# Mutations in a nanobody designed against a bacterial aldolase family protein

A loop histidine, close to a tyrosine and two glutamates, marked the site on the target, a bacterial class II aldolase/adducin family protein. Framework and CDR residues of a 116-residue nanobody surrounded it in the starting model. All structures and binding effects described here, however plausible, were computed rather than measured.

Target sequence: MIDEGYIKFDSHWRQTGPLDNAEIESLNRWRRPLYDAGLIGHYEEHGIGFGNLSVRTAAQRQFIISGSQTGHLPDLGAEHYALVEDYDIDRNRVYSIGAREASSESMTHAAIYELDPEIGAVVHVHSEELWAGLKGSAATTDAEVAFGTPEMAQEFRRLFKETDFQKTGMAVMAGHDSGLVSTGSNLQEAAERILAIDAKFKR

Starting nanobody: QLQLVESGGGLVQAGGSMRLSCAASGSTSRTVSGWHRQAPGKQRELVAAIAGDVINYDDSVKGRFTISRDNTKNTVYLQMNSLKVEDTAVYYCARARRRRRQKTYWGQGTQVTVSS

Backbone model:
């Protein structure tokens, strides 16, 4: 199983035991409906996982994110999450701890958190229907920009300044097949937004 | 109905190269595509998969095989270089949809035989 592809940042992971269960409770509460809807998951026979979510902690530059290679699991334990303790977008570095290495999308989550301190959660999902239906009308990244790169971080800065991304909390990653991002002040807001839109497309 | 048609298989000497093609008809949705192989007496195994910008290779083929996709032709390719006798197998093209209730569609298979 791979995590949407390769980690493209300089990963400074200090392997530790699991995070506290209390710290990941909200993540698990909202990950499960996303998994059940097929927005986070894996391609069983092709060994590729997709989707991840994170929540900001009390510390300024820290967030907890789903770990790499976890998309095949319907439920996660505390050992499947990583704490990103710090990052350096300009040097393409992520510093994390936990029993699992942080998601390959950690730099993108970090870049989004830097845009607005009121963003408390970031949800990254995959859906061909939503991606195709929203591309061009929702805030949309440049199709030539690949996931998990510093260029993708710059794209989210552009979307925040030049589109309605700040207001809507929604973006389509045109250079990352079927990939979407939903943000919120908390996980409930971010997850419910994308679940509601997904339900409309399934009707 | 999604239908998958493989082409490009055959006989090749060890060290040689071969390109497999998999054309899809009746599908317009974006999906994950892959190549699997089944050697005599063995289980079918993943060789390579592509889901948009994400690629997964089996360790035994990394650096020798390249999967690619031409969306305008709805076709997936497998370029196989530095072929070995152990690469001999029936190669199957496969496509799956993203959701939890995935259904995998398989082609008929194409024989690749690598002679010493």
């Amino acid at each position: 199983m791979i995590d949407e592809g390769y980690i493209k940042f300089d990963s400074h992971w200090r392997q530790t035991g699991p995070l506290d269960n209390a710290e990941i409770e909200s993540l698990n509460r909202w990950r499960r409906p996303l998994y059940d809807a097929g927005l986070i998951g894996h391609y069983e026979e092709h060994g590729i996982g997709f989707g991840n979510l994170s929540v900001r902690t009390a510390a300024q530059r820290q967030f907890i994110i789903s770990g790499s290679q976890t998309g095949h699991l319907p439920d996660l334990g505390a050992e499947h999450y990583a704490l990103v303790e710090d990052y350096d977008i300009d040097r393409n570095r992520v510093y994390s701890i936990g029993a699992r290495e942080a998601s390959s999308e950690s730099m993108t989550h970090a870049a989004i958190y830097e845009l607005d301190p009121e963003i408390g959660a970031v949800v990254h999902v995959h859906s061909e229907e939503l991606w195709a239906g929203l591309k061009g009308s929702a805030a949309t990244t440049d199709a030539e920009v690949a996931f998990g790169t510093p260029e993708m971080a710059q794209e989210f800065r552009r979307l925040f300044k030049e589109t309605d991304f700040q207001k809507t909390g929604m973006a389509v990653m045109a250079g990352h097949d079927s990939g979407l991002v939903s943000t919120g002040s908390n996980l409930q807001e971010a997850a419910e937004r994308i679940l509601a839109i997904d339900a409309k497309f399934k009707r | 109905q999604l239908q998958l048609v493989e082409s490009g298989g055959g006989l090749v000497q060890a060290g040689g190269s071969m390109r497999l093609s998999c054309a899809a008809s009746g599908s317009t949705s974006r999906t994950v595509s892959g190549w699997h192989r089944q050697a005599p007496g063995k289980q079918r195994e993943l060789v390579a998969a592509i889901a948009g910008d994400v690629i997964n290779y089996d360790d035994s083929v990394k650096g020798r095989f390249t999967i690619s996709r031409d969306n305008t032709k709805n076709t997936v390719y497998l370029q196989m270089n530095s072929l070995k006798v152990e690469d001999t197998a029936v190669y199957y093209c496969a496509r799956a949809r993203r959701r939890r209730r995935q259904k995998t569609y398989w082609g008929q298979g194409t024989q690749v035989t690598v002679s010493s």

Numbering is sequential along each chain and follows no antibody scheme. Every mutation was in the binder, and each mutant was compared with the parent sequence, the best design up to that point.

## p.Ala49Asn and p.Arg99Ser

Ala49 in CDR2 rested against target His46, and Arg99 in CDR3 formed a salt bridge with target Glu129. Replacing both greatly reduced predicted binding, and the parent sequence was retained. The mutant could not be placed reliably; crowding near the histidine was a possible cause, but neither mutation was isolated.

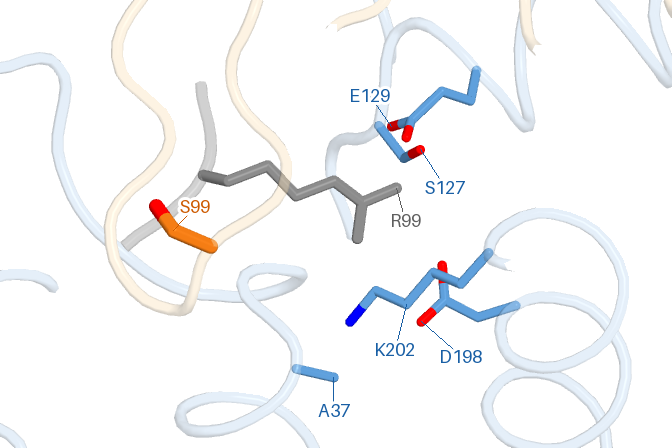
The p.Arg99Ser site, with the old side chain gray, the new one orange and target residues, including Glu129 and Lys202, blue. The close-ups each come from a single predicted structure, whose polar contacts are dashed; the text counts only contacts that most of the models share.

## p.Gly52Asn, p.Arg98Met and p.Arg99Gln

Gly52 in CDR2 grazed target Asp177. In CDR3, Arg98 hydrogen-bonded to target Tyr43 and Ser178 and lay against Tyr43, His126 and Glu128, while Arg99 paired with target Glu129. Predicted binding was improved, and this mutant became the parent sequence.

Asn52 hydrogen-bonded to target Glu4 and the Asp177 backbone, Met98 met target Phe50, and Gln99 stayed against target Glu129. The new polar or hydrophobic contacts may have helped, although their contributions could not be separated.

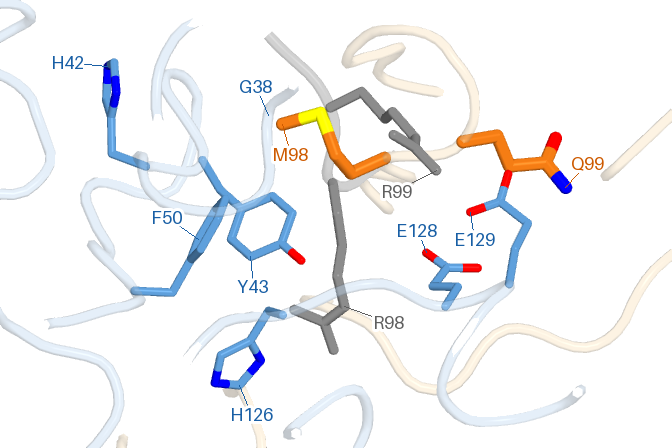
The p.Arg98Met and p.Arg99Gln sites with target Tyr43, Phe50, His126 and Glu129.

## p.Gly34Leu

Gly34 in CDR1 made only marginal contact with target His46. With leucine there, predicted affinity fell sharply, so glycine was kept. No dependable complex emerged, perhaps because a bulky side chain left too little room for the histidine.

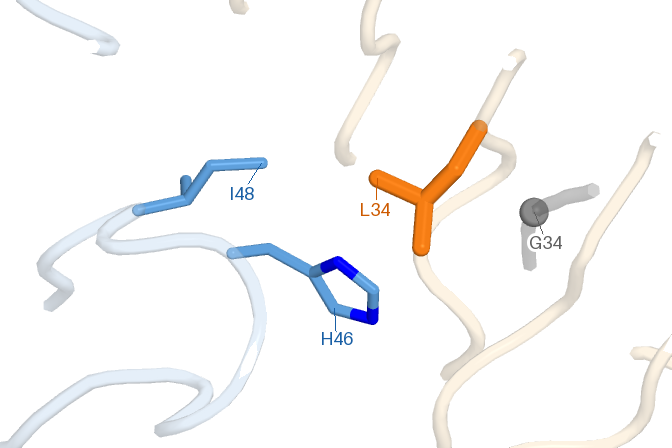
The p.Gly34Leu site with target His46 and Ile48.

## p.Arg30Trp and p.Val54Met

Arg30 in CDR1 brushed target Asp177, and Val54 in CDR2 lay against target Ile2, Glu4 and Gly5. Predicted binding was essentially unchanged, and the parent sequence stood. Both replacements made only glancing contacts. Binder Asn52 lost its hydrogen bond to target Glu4, while binder Asn56 gained one to the target Gly47 backbone, possibly in compensation.

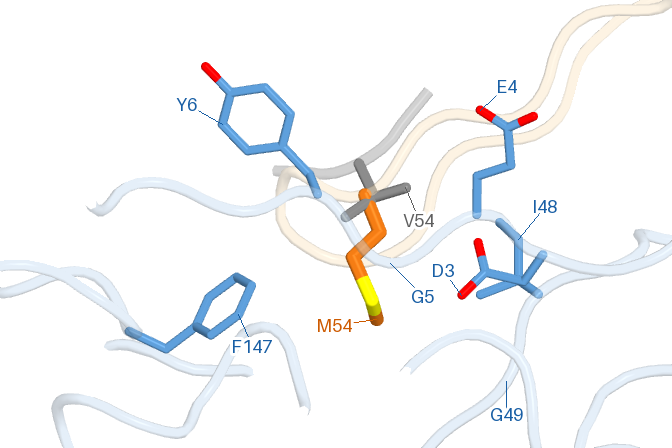
The p.Val54Met site with target Asp3, Glu4, Gly5 and Ile48.

## p.Val32Ala and p.Asn52Ser

Val32 in CDR1 contacted target Tyr43 and His46; Asn52 in CDR2 engaged target Glu4, His176 and Asp177. The mutant was a better predicted binder, and both mutations were carried forward.

Ala32 kept the tyrosine contact, whereas Ser52 touched the target only lightly. Binder His36 gained packing and a hydrogen bond with target His46, and binder Ala51 reached target Tyr43. Together, the smaller side chains may have let the target loop settle more closely.

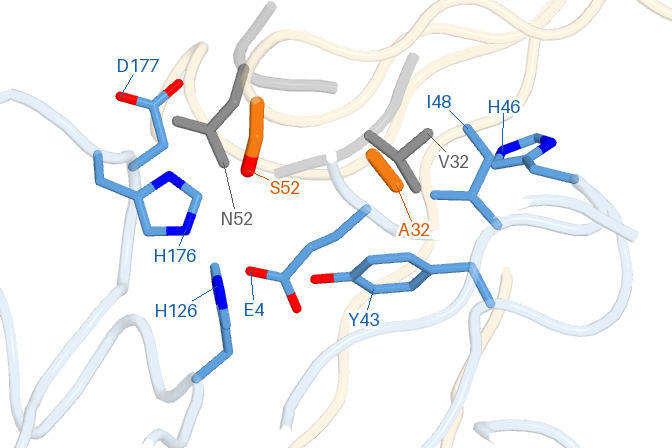
The p.Asn52Ser and p.Val32Ala sites with target Glu4, Tyr43, His46 and Asp177.

## p.Ser33His

Ser33 in CDR1 lay just within reach of target His46. The predicted effect of histidine was strongly negative, and it was discarded. His33 remained equally peripheral, and binder Arg30 gained contact with target Glu128, so the contacts did not explain the loss.

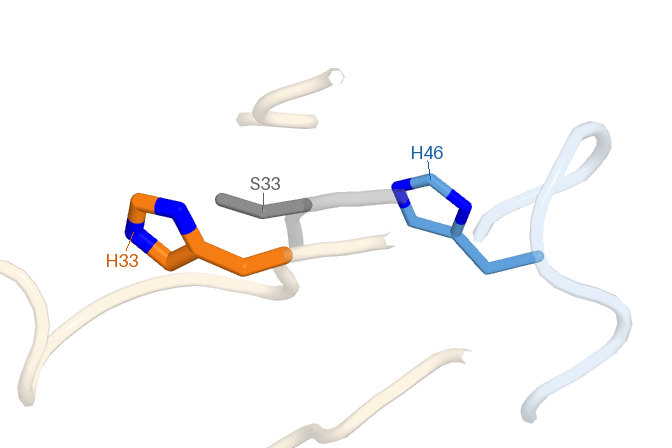
The p.Ser33His site with target His46.

## p.Met98Leu

In the parent sequence, Met98 of CDR3 now leaned on target Gly38. Predicted affinity rose with leucine, which was adopted.

Leu98 nestled against target Tyr43, Phe50 and His126, and its backbone hydrogen-bonded to target Glu128. Binder Ser52 also gained a hydrogen bond to target His176, and binder Arg97 and Gln99 met target Glu128 and Glu129, respectively. Branched and less flexible than methionine, leucine probably fitted this aromatic patch better and steadied the surrounding loop.

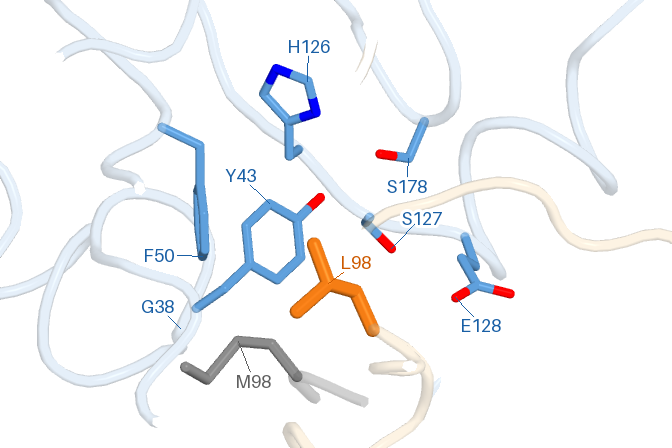
The p.Met98Leu site with target Gly38, Tyr43, Phe50, His126 and Glu128.

## p.Ala49Lys

Ala49 in CDR2 still sat against target His46. Lysine made a far poorer predicted binder and was rejected. Its binding orientation was uncertain, as with the earlier asparagine-containing mutant, suggesting little room here for a larger, polar side chain.

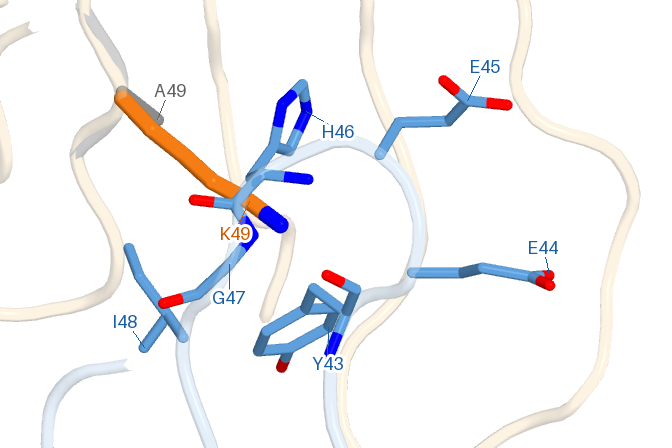
The p.Ala49Lys mutant laid onto the earlier design's pose, with target Glu45, His46 and Gly47.

## p.Asp53Thr, p.Ala94Leu and p.Gln102Phe

Asp53 in CDR2 formed a salt bridge with target Lys8. In CDR3, Ala94 grazed target His46, and Gln102 touched target Tyr43 while hydrogen-bonding to the His42 and Glu44 backbones. Predicted binding was greatly reduced, and none of the mutations was kept. No reliable structure resulted; lost polar bonds or added bulk could have been responsible.

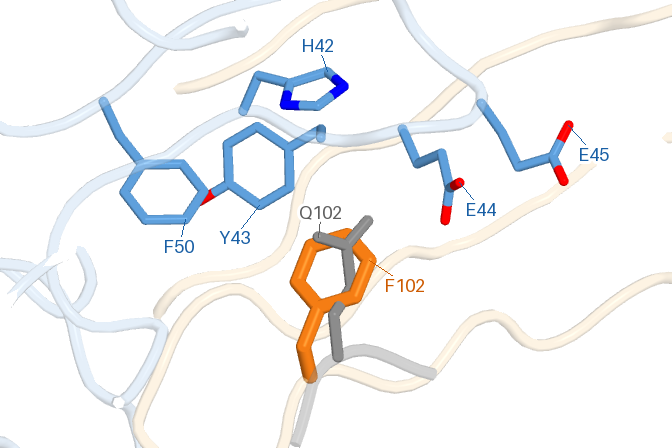
The p.Gln102Phe site, with the mutant laid onto the earlier design's pose beside target His42, Tyr43 and Glu44.

## p.Arg30Lys and p.Ala94Leu

Arg30 in CDR1 was salt-bridged to target Asp177, and Ala94 in CDR3 scarcely reached target His46. Predicted affinity fell steeply, leaving the parent sequence in place.

Lys30 paired with target Glu129 instead, and Leu94 pressed against target Glu45 and His46. The binder shifted, and its Ser29 and Thr31 lost contacts with target Glu128. Both Leu94 mutants fared badly, consistent with crowding, although leucine was never tested alone.

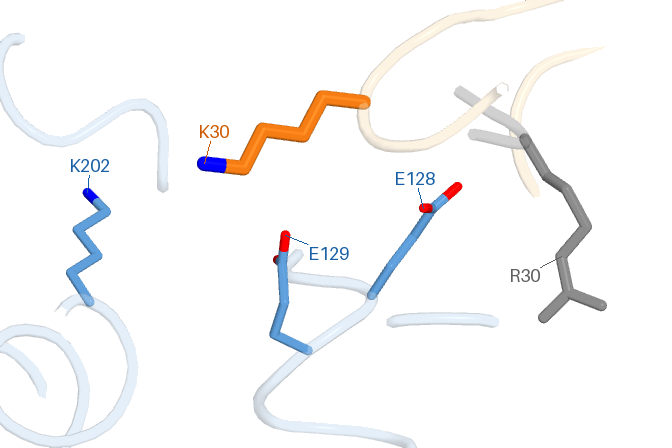
The p.Arg30Lys site, with the old binder laid onto the new pose beside target Glu128, Glu129 and Lys202.

## p.Ala32Ser, p.Val54Pro and p.Asn56Leu

Ala32 in CDR1 touched target Tyr43. In CDR2, Val54 and Asn56 contacted the target's N-terminal segment and Ile48, and Asn56 hydrogen-bonded to the target His46 backbone. The combination had a large negative predicted effect and was dropped.

Ser32 gained a hydrogen bond to target His46, but Pro54 and Leu56 hardly engaged. Binder His36 lost its hold on target His46, and binder Ile55 its backbone bond to target Tyr6. Proline may have distorted CDR2, and leucine's side chain could not hydrogen-bond.

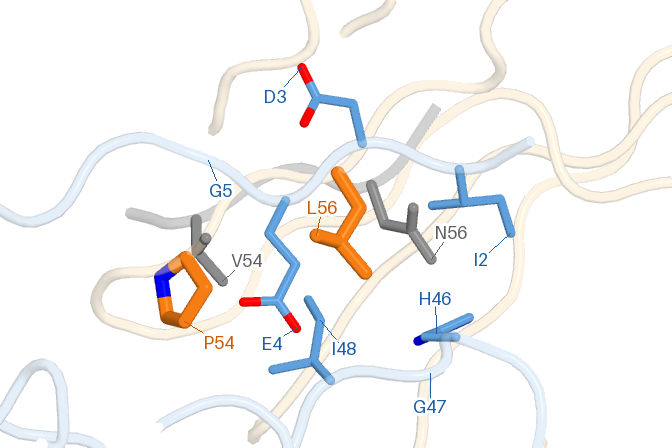
The p.Val54Pro and p.Asn56Leu sites with target Ile2, Glu4, His46 and Ile48.

## p.Asp53Glu and p.Arg100Gly

Asp53 in CDR2 paired with target Lys8, while Arg100 in CDR3 lay along target Lys202 and hydrogen-bonded to its backbone. This mutant was a poorer predicted binder and was set aside.

Glu53 preserved the salt bridge, and the Gly100 backbone bonded to target Glu129 and Lys202, but binder Ile55 lost its bond to target Tyr6. The longer acid may have displaced CDR2, or glycine may have loosened CDR3.

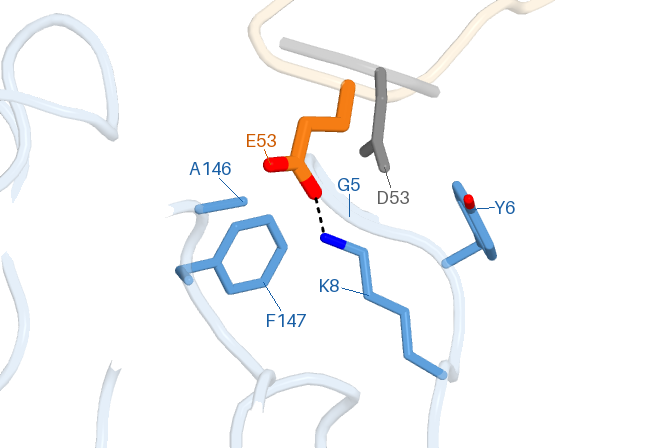
The p.Asp53Glu site with target Tyr6, Lys8 and Phe147.

## p.Asn56Val and p.Gln102Trp

Asn56 in CDR2 hydrogen-bonded to the target backbone at His46, as Gln102 in CDR3 did at His42 and Glu44. Predicted binding was markedly reduced, so both amides stayed.

Val56 contacted target Asp3 and Ile48, but Trp102 found no stable partner. The binder moved, and its Asp53 parted from target Lys8. The amides had probably helped to align it with the loop.

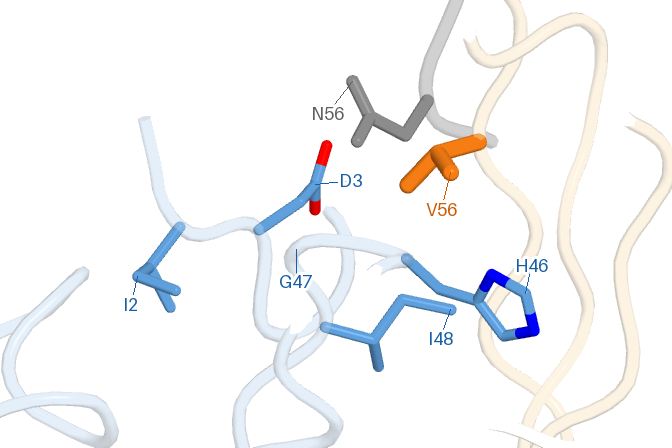
The p.Asn56Val site with target Ile2, Asp3, His46 and Ile48.

## p.Thr31Met

Thr31 in CDR1 sat against target Tyr43 and Glu128, hydrogen-bonding to the latter. Predicted affinity fell substantially, and threonine was retained. Met31 held no lasting contact, and binder Ser29 and Ser52 lost their bonds to target Glu128 and His176. A short, hydroxyl-bearing side chain apparently suited the glutamate better than a long nonpolar one.

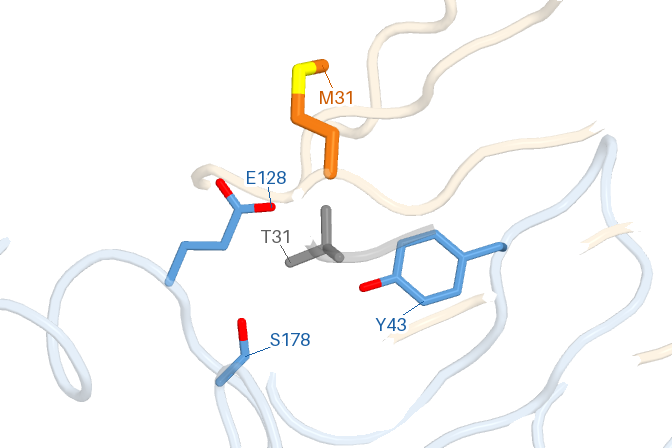
The p.Thr31Met site with target Tyr43, Glu128 and Ser178.

## p.Asp53Gly and p.Arg100Leu

Asp53 in CDR2 and Arg100 in CDR3 engaged target Lys8 and Lys202, respectively. The predicted effect was strongly negative, and the mutant was not kept. Leu100 still contacted target Lys202, without the hydrogen bond, while Gly53 merely brushed target Tyr6. Neighbouring binder residues lost contacts with target Tyr6 and His176, suggesting that CDR2 loosened without its salt bridge, though either mutation could have contributed.

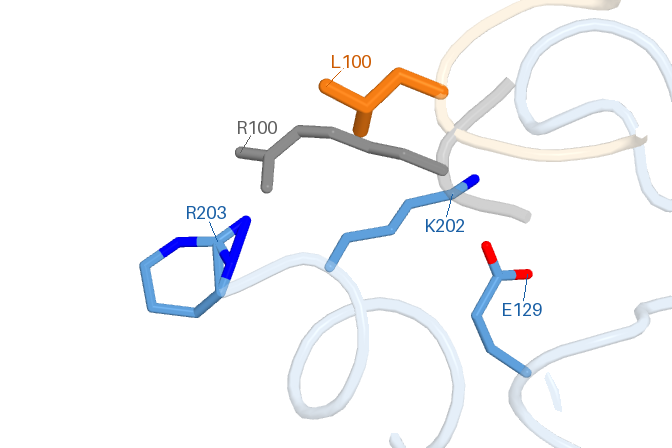
The p.Arg100Leu site with target Glu129, Lys202 and Arg203.

## p.Ala32Glu and p.Asn56Ser

Ala32 in CDR1 met target Tyr43, and Asn56 in CDR2 contacted target Ile2, Ile48 and the His46 backbone. The result was a much poorer predicted binder, which was rejected. Glu32 hydrogen-bonded to target His46, but Ser56 made only faint contacts, and binder Thr31 lost its packing. Glutamate may have been too large and serine too short.

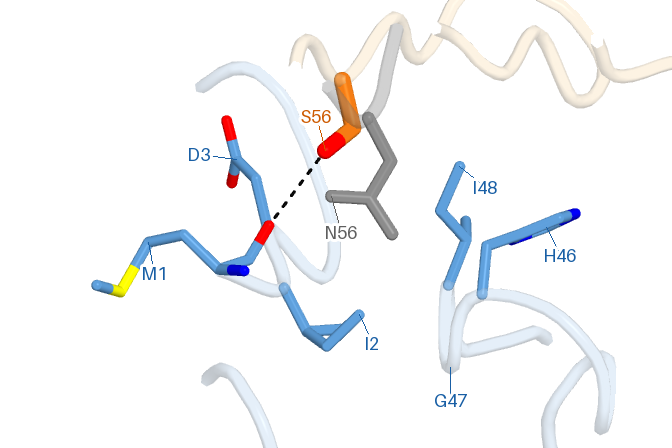
The p.Asn56Ser site with target Ile2, Asp3, His46 and Ile48.

## The combination of p.Val32Ala, p.Gly52Ser, p.Arg98Leu and p.Arg99Gln

The best design overall carried these four differences from the start. Its predicted binding was greatly improved, and its interface was modelled with confidence.

Final nanobody: QLQLVESGGGLVQAGGSMRLSCAASGSTSRTASGWHRQAPGKQRELVAAIASDVINYDDSVKGRFTISRDNTKNTVYLQMNSLKVEDTAVYYCARARLQRRQKTYWGQGTQVTVSS

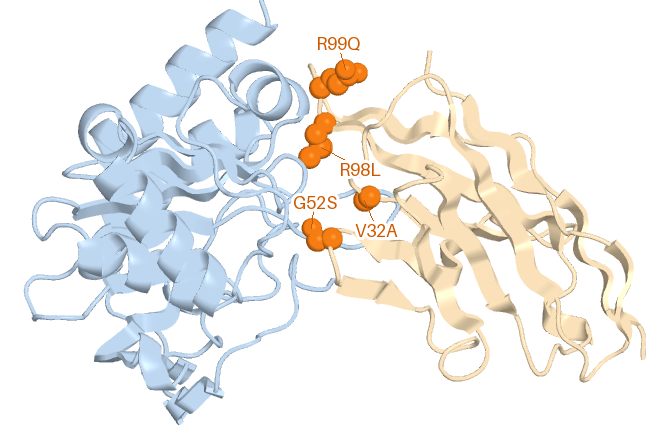
The final complex, with the target pale blue, the binder pale orange and side chains differing from the start as orange spheres.

## What the predictions favored

The predictions favored a branched hydrophobic residue, leucine, at binder position 98 against target Tyr43, Phe50 and His126, and a short hydroxyl-bearing one, threonine, at position 31 beside target Glu128. Near target His46, they favored the binder's small Ser33, Gly34 and Ala49. Single mutations supported each of these preferences.

Combined mutations pointed less directly to small residues at binder positions 32, 52 and 94, amides at 56 and 102 to bond the target loop's backbone, and Asp53 and Arg100 facing target Lys8 and Lys202. The predictions disfavored added bulk around target His46 and hydrophobic replacement of those amides. Although the site was acidic, they did not require arginine at binder positions 98 or 99, where close fit appeared to matter more than positive charge.